Designing a nanobody against a MerR family regulator

How do you cover a protein surface that is partly greasy and partly charged? That was the problem at this largely helical site on a bacterial MerR family transcriptional regulator. Aliphatic and aromatic side chains, which favor burial, lay beside amides and basic groups, which need either water or a polar partner.

The target sequence was: MDGGAVTKTASEKLYYKIGEIAETLNINTSVLRFWETQFDVLSPSKTRTGHRLYSQYDFEQIKEIYRLLYVQKLTIAGARSRISLKKRDKNRAEADPAELLQGLCHELKELRKLL

The starting nanobody was: QVQLVESGGGLVQPGGSLRLSCAASGSSISKRRIGWYRQAPGKQRELVAHIFPAGVEIYADSVKGRFTISRDNAKNTVYLQMNSLKPEDTAVYYCNEIPPRLFDPGEPFDDHARSWGQGTQVTVSS

The two are predicted to dock like this:
Amino acid sequence: MDGGAVTKTASEKLYYKIGEIAETLNINTSVLRFWETQFDVLSPSKTRTGHRLYSQYDFEQIKEIYRLLYVQKLTIAGARSRISLKKRDKNRAEADPAELLQGLCHELKELRKLL
Amino acid sequence: QVQLVESGGGLVQPGGSLRLSCAASGSSISKRRIGWYRQAPGKQRELVAHIFPAGVEIYADSVKGRFTISRDNAKNTVYLQMNSLKPEDTAVYYCNEIPPRLFDPGEPFDDHARSWGQGTQVTVSS
Repeated sequence: MDGGAVTKTASEKLYYKIGEIAETLNINTSVLRFWETQFDVLSPSKTRTGHRLYSQYDFEQIKEIYRLLYVQKLTIAGARSRISLKKRDKNRAEADPAELLQGLCHELKELRKLL
Repeated sequence: QVQLVESGGGLVQPGGSLRLSCAASGSSISKRRIGWYRQAPGKQRELVAHIFPAGVEIYADSVKGRFTISRDNAKNTVYLQMNSLKPEDTAVYYCNEIPPRLFDPGEPFDDHARSWGQGTQVTVSS
């Protein structure tokens, strides 16, 4: 019951291990390792012992890669191109100084609440 | 073998809502990956939403934010809540199990090898 009782809720986790993501998406871990070689946005950090740790951001990118490849049926090249377009749109929003300052201010206020 | 039966379709006006049901029998859906597909006249069948055993939901761009897939294991049923319906959503909607190996890299997707139910017609018309 212990390991099997760790259910995924709608709530996010601080990090995910490769096996947790693979089980959640019902794919082999080899698929995730392959995607790391194919998609620059997927760059998980590693522990001292070399185990991959996927952040919530990494998990969202993996879900998007999954969606582009298997739901939208894009090629890997097509999915890379689609992700590039989203990054370019984000960079244009970040180039707006008012939005950058607003976002930073919001993040600092949220941090103050935790302290 | 699991048998899946779609229901809940109908005629609605643009902006309206419908909830589709995919009732399963013969086997439990709790550990299965179930998808909702749709096929408009003259078009290929497309996957619009699916749900994994762990509850992760994946949506096509065309329905994201408007459709919600869910599963009730006690009723052995998968639902598709469709909100803010548009004329472009007019189609016959089908549910089907998605075998894991169809989504591994290098595995071909073959809709022709799967059996499909009769589906349920959704018509969005003003």

All the structures and binding effects here came from computation, and none was measured. Each design added substitutions to the incumbent, the best design up to that point. Substitutions always refer to the nanobody, and numbering runs sequentially along each chain rather than following an antibody scheme.

1. The first substitution was G106F, at a CDR3 glycine that had no steady contact with the target. Predicted affinity decreased, and the starting nanobody remained the incumbent. The variant could not be placed reliably on the target, so contacts offered no explanation. Perhaps the loop needed glycine's flexibility, or had little room for a ring.

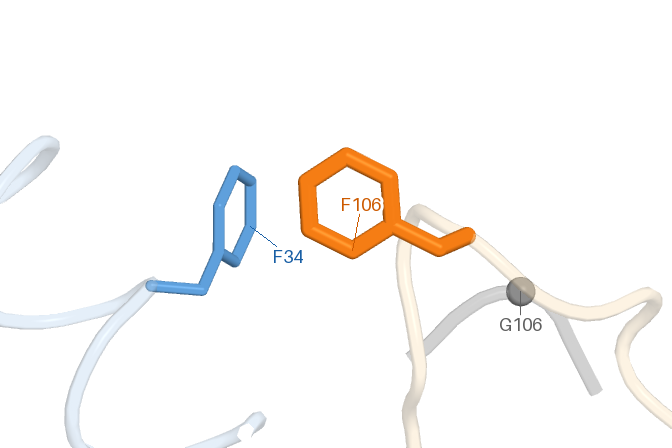
G106F is shown near target Phe34, with the old residue gray, the new one orange and the target's residues blue, as in all the close-ups. Dashes in these pictures mark polar contacts in a single prediction; only those that persist from model to model count as bonds in the text.

2. Next came F52K with F103E. In CDR2, Phe52 had rested against target Leu25 and Tyr66, while Phe103 in CDR3 had leaned on target Tyr70. The pair scored below the incumbent and was dropped. No dependable binding geometry emerged. Putting charges where rings had met nonpolar surface was plausibly costly, though the cost could not be assigned to either substitution.

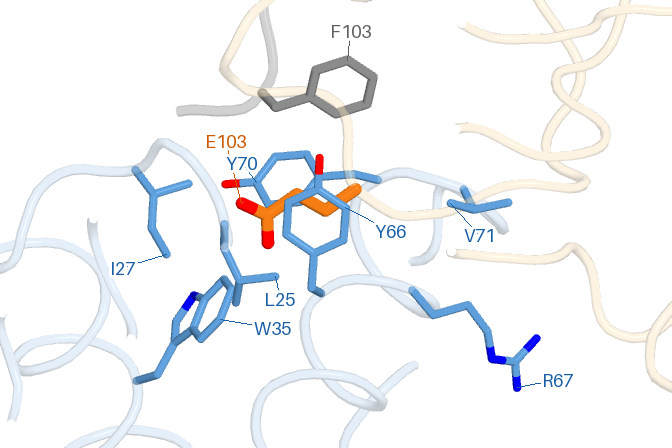
F103E is laid onto the earlier pose, among target residues including Tyr66, Tyr70 and Val71.

3. What about F52Y alone? This added a hydroxyl to the ring that sat against target Leu25 and Tyr66. The design was predicted to bind worse and was set aside. Its placement was uncertain, but one reading was that this spot lacked the room, or the hydrogen-bond partner, for an extra oxygen.

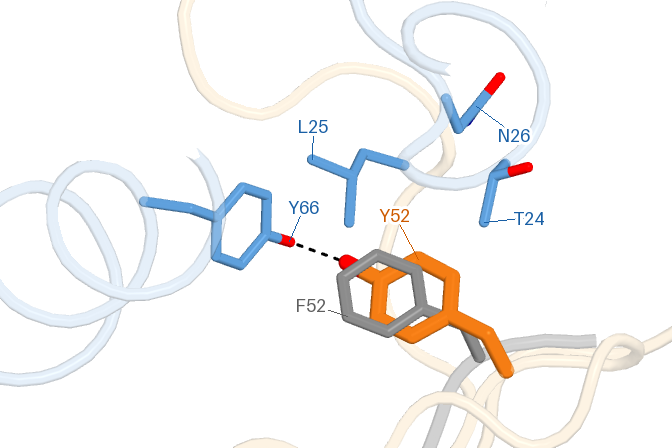
F52Y is shown with target Thr24, Leu25, Asn26 and Tyr66.

4. In CDR1, R33L replaced an arginine that had formed a hydrogen bond with target Tyr66. Predicted affinity increased, and this design became the incumbent. Leu33 only brushed target Asn26 and Tyr66, and the binder's Leu47 lost its packing against target Val71, so added contact hardly explained the gain. More likely, the arginine's hydrogen bond had not repaid the cost of drawing its charge out of water.

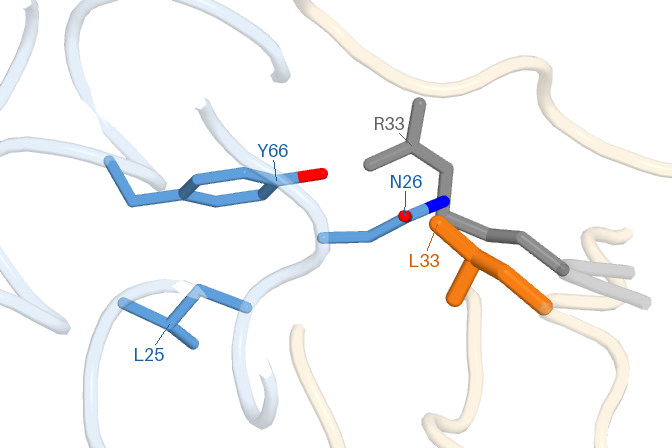
R33L is shown with target Leu25, Asn26 and Tyr66.

5. Two CDR3 substitutions followed, I98N and E107Y. Ile98 had made no lasting target contact, and Glu107 had just grazed target Tyr70. The result was a predicted loss, and neither was kept. The modelled complex was too uncertain to show why. Ile98 may have supported the loop from within, but the pair did not test that separately.

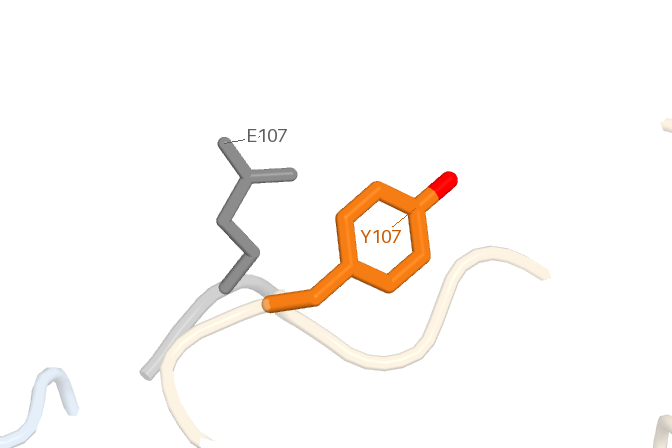
E107Y is shown with no target residue close enough to draw.

6. P99A exchanged a CDR3 proline that had lightly touched target Asn26. This design scored below the incumbent, so the proline stayed. Ala99 had no persistent target contact, although the binder's Leu47 again settled against target Val71. Proline restricts the backbone, and it may have mattered more for shaping the loop than for touching the target.

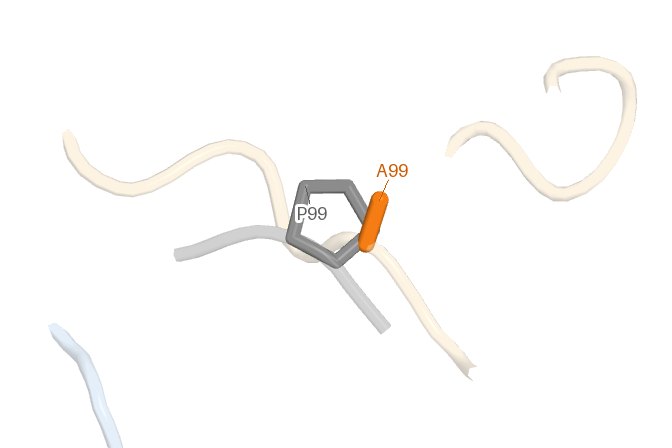
P99A is shown without target residues, none being near enough.

7. Further along CDR3, F109E replaced a ring in glancing contact with target Tyr70 and Lys73. Predicted affinity was essentially unchanged, and the incumbent stood. Glu109 did form a salt bridge with target Lys73. Remember, though, that charges must shed some water to pair up, and here that price may have cancelled the attraction.

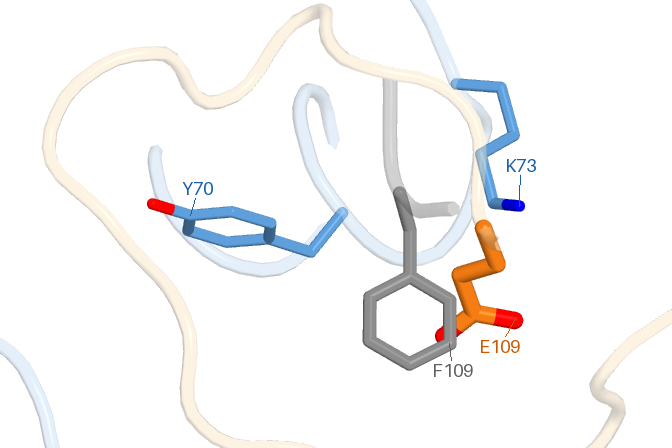
F109E is shown with target Tyr70 and Lys73.

8. This design combined V56I in CDR2 with L102I in CDR3. Val56 had by then only skimmed target Thr24 and Lys63, as Leu102 had target Asn28 and Val31. The pair was predicted to bind better, and both substitutions entered the incumbent. Ile56 nestled against target Thr24, Phe59 and Lys63, while Ile102 kept the same faint contacts. An extra carbon at position 56 could have filled a gap, but neither substitution was tried alone.

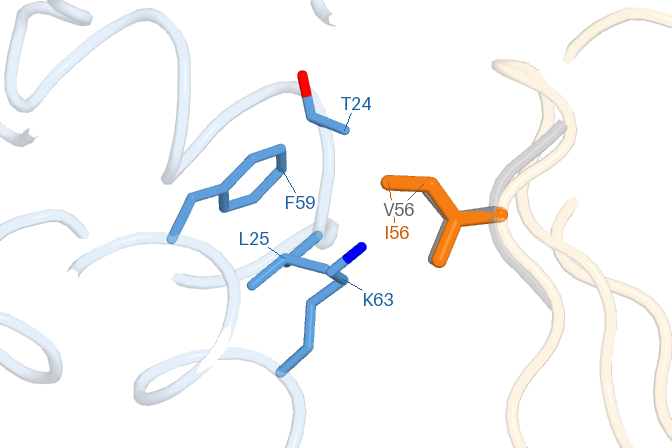
V56I is shown with target Thr24, Leu25, Phe59 and Lys63.

9. F52P put proline in place of the CDR2 phenylalanine lying against target Leu25 and Tyr66. Predicted affinity decreased sharply, and Phe52 was retained. No trustworthy pose was found. Proline removed the broad aromatic face and constrained the backbone, so it probably harmed both the packing and the shape of the loop.

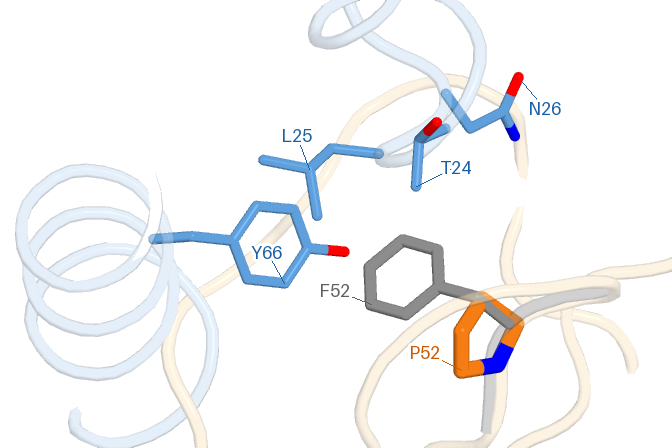
F52P is laid onto the earlier pose beside target Thr24, Leu25, Asn26 and Tyr66.

10. Back in CDR3, R101K came with F103G. Arg101 had shared a backbone-to-backbone hydrogen bond with target Asn26, and Phe103 now only grazed target Val31. The design scored about level with the incumbent and was not adopted. Lys101 kept just a light touch on target Asn26, and Gly103 had no regular contact. Apparently the ring at 103 was dispensable in this setting, unless the two effects offset each other.

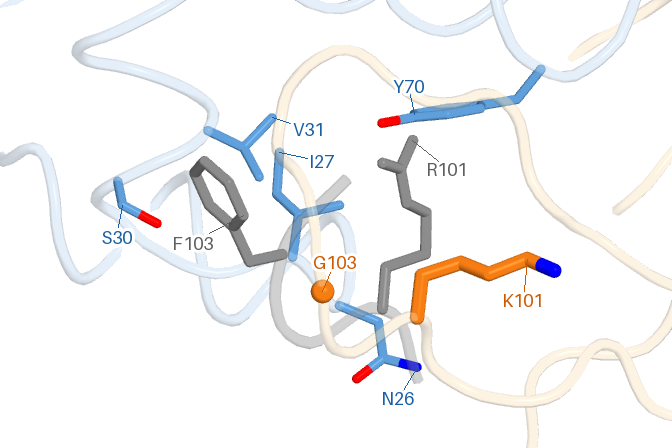
R101K and F103G are shown with target Asn26, Ile27, Ser30, Val31 and Tyr70.

11. Then F52S was paired with F103Y. Phe52 had been pressed against target Leu25 and Tyr66, whereas Phe103 had scarcely reached target Val31. A large predicted loss followed, and both were discarded. The binder had no well-defined position on the target. Since serine is small and polar, lost packing at 52 was the natural suspect, although Tyr103 could have contributed.

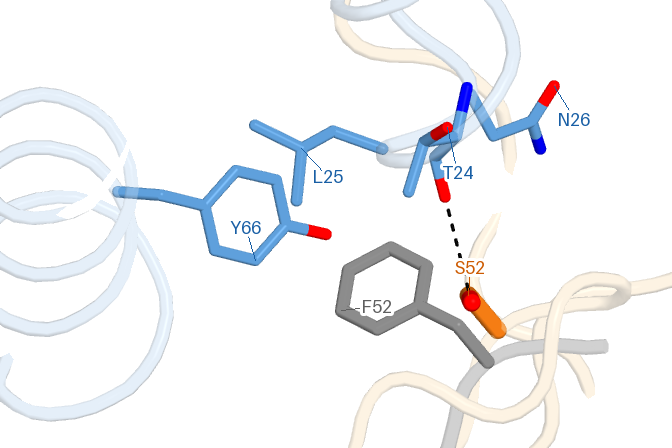
F52S is shown with target Thr24, Leu25, Asn26 and Tyr66.

12. E107Q neutralized the CDR3 glutamate that had brushed target Tyr70. Predicted affinity held steady, and the incumbent kept its glutamate. Gln107 made no consistent target contact, suggesting that charge mattered little at this fringe of the interface.

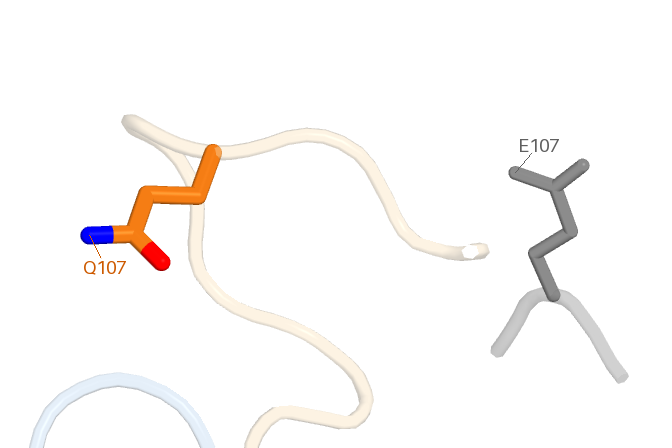
E107Q is shown with the old binder laid onto the new pose and no target residue near enough to draw.

13. Here I58L in CDR2 accompanied F103G in CDR3. Ile58 had lain against target Tyr66 and Arg67, and Phe103 had made marginal contact with target Val31. This design scored above the incumbent and replaced it. Leu58 kept the same partners, while Gly103 had none. Elsewhere, the binder's Leu33 closed against target Asn26, its Ile56 lost packing with target Phe59, and its Arg101 lost the backbone hydrogen bond to target Asn26. Leucine's different branching may have fitted better, or glycine may have let the loop resettle; the pair could not distinguish these.

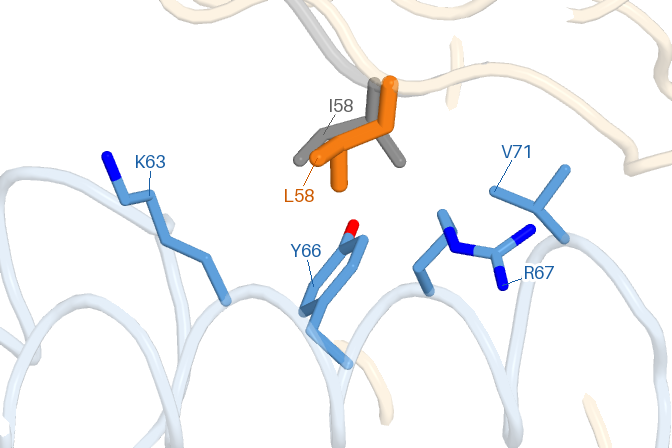
I58L is shown with target Lys63, Tyr66, Arg67 and Val71.

14. L33Q changed the CDR1 leucine that now rested on target Asn26. The outcome was a predicted gain, and Gln33 was carried forward. It touched target Leu25, Asn26 and Tyr66 only lightly. However, the binder's Pro100 now packed against target Asn26 and its Arg101 recovered the backbone bond to that residue, while its His50 lost a hydrogen bond to target Tyr66. Taken with arginine and leucine, this suggested that position 33 favored an uncharged side chain, with an amide perhaps better suited to the partly polar surroundings.

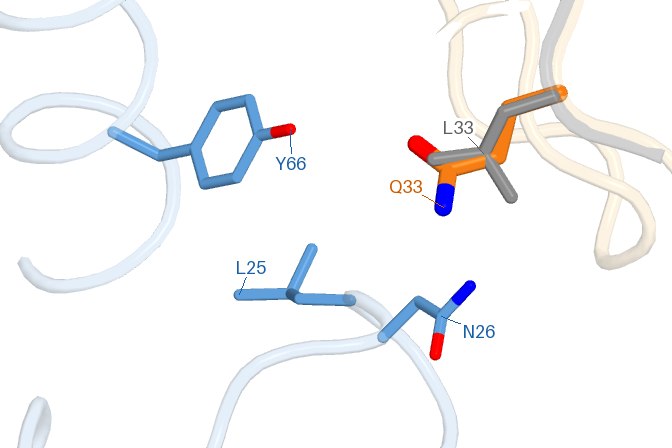
L33Q is shown with target Leu25, Asn26 and Tyr66, with the old binder laid onto the new pose.

15. P53A in CDR2 was combined with G106F in CDR3. Neither original residue had been in steady contact with the target. The design was predicted to bind worse, and the incumbent remained. Ala53 still had no partner, Phe106 just reached target Ile76, and the binder's Gln33 packed against target Asn26. Those contacts did not explain the loss. Replacing a proline and a glycine may have changed the shapes that the loops preferred.

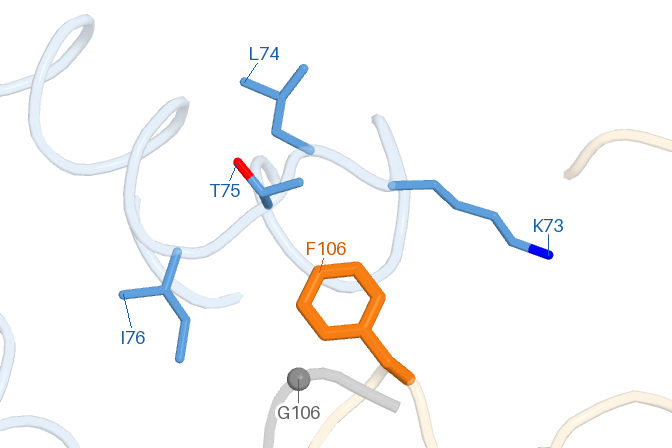
G106F is shown with target Lys73, Leu74, Thr75 and Ile76, with the old binder laid onto the new pose.

16. R101K was tried by itself. In the incumbent, this CDR3 arginine bonded through its backbone to that of target Asn26 and lay along target Ile27, Tyr66 and Tyr70. There was no appreciable predicted change, so arginine stayed. Lys101 preserved all of these interactions, suggesting that the backbone and a long side chain counted for more than arginine's particular head group.

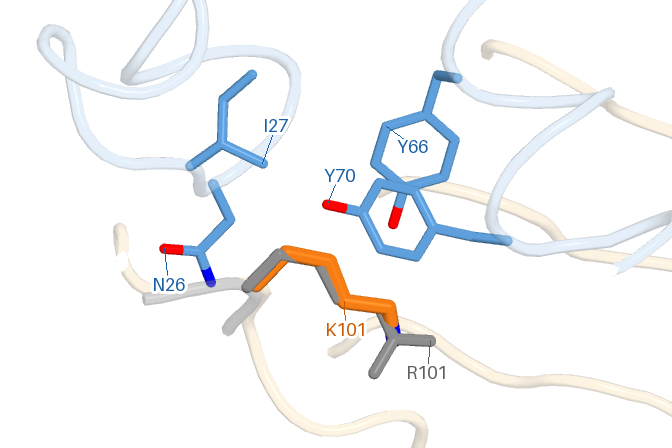
R101K is shown with target Asn26, Ile27, Tyr66 and Tyr70.

The best design overall was design 14, carrying R33Q, V56I, I58L, L102I and F103G relative to the start. It was predicted to bind far better than the starting nanobody, and its interface was modelled with confidence.

Its sequence was: QVQLVESGGGLVQPGGSLRLSCAASGSSISKRQIGWYRQAPGKQRELVAHIFPAGIELYADSVKGRFTISRDNAKNTVYLQMNSLKPEDTAVYYCNEIPPRIGDPGEPFDDHARSWGQGTQVTVSS

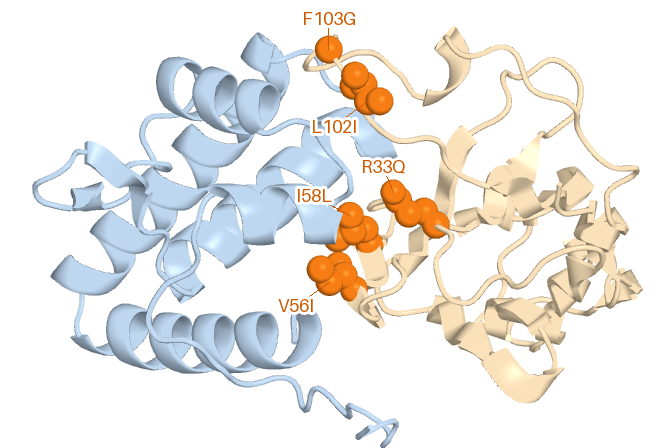
The whole final complex is shown with the target pale blue, the binder pale orange and the side chains that differ from the start as orange spheres.

So what did this target want? The predictions favored a largely nonpolar CDR2 face around target Tyr66, formed by the binder's His50, Phe52 and Leu58, with its Ile56 against target Lys63. Phenylalanine was preferred at 52, even over tyrosine. Isoleucine at 56 and leucine at 58 suited the site, though each arrived with a second substitution. At binder position 33, glutamine scored above leucine, and leucine above arginine.

In CDR3, the favored arrangement set Pro100 and the backbone of residue 101 against target Asn26, with either arginine or lysine at 101 lying along the target's tyrosines. The binder's Pro105 and Phe109 met target Phe34 and Tyr70, respectively. In the framework, Leu47 covered target Val71, and Asp61 formed salt bridges with target Arg67 and Arg82 and hydrogen bonds with target Gln72, although neither position was varied.

The predictions argued against replacing the binder's Phe52 or keeping arginine at 33, and for caution with loop prolines and glycines, even those that made little contact. They gave no reward for a new salt bridge at the edge, and favored close nonpolar packing with an uncharged polar residue beside it.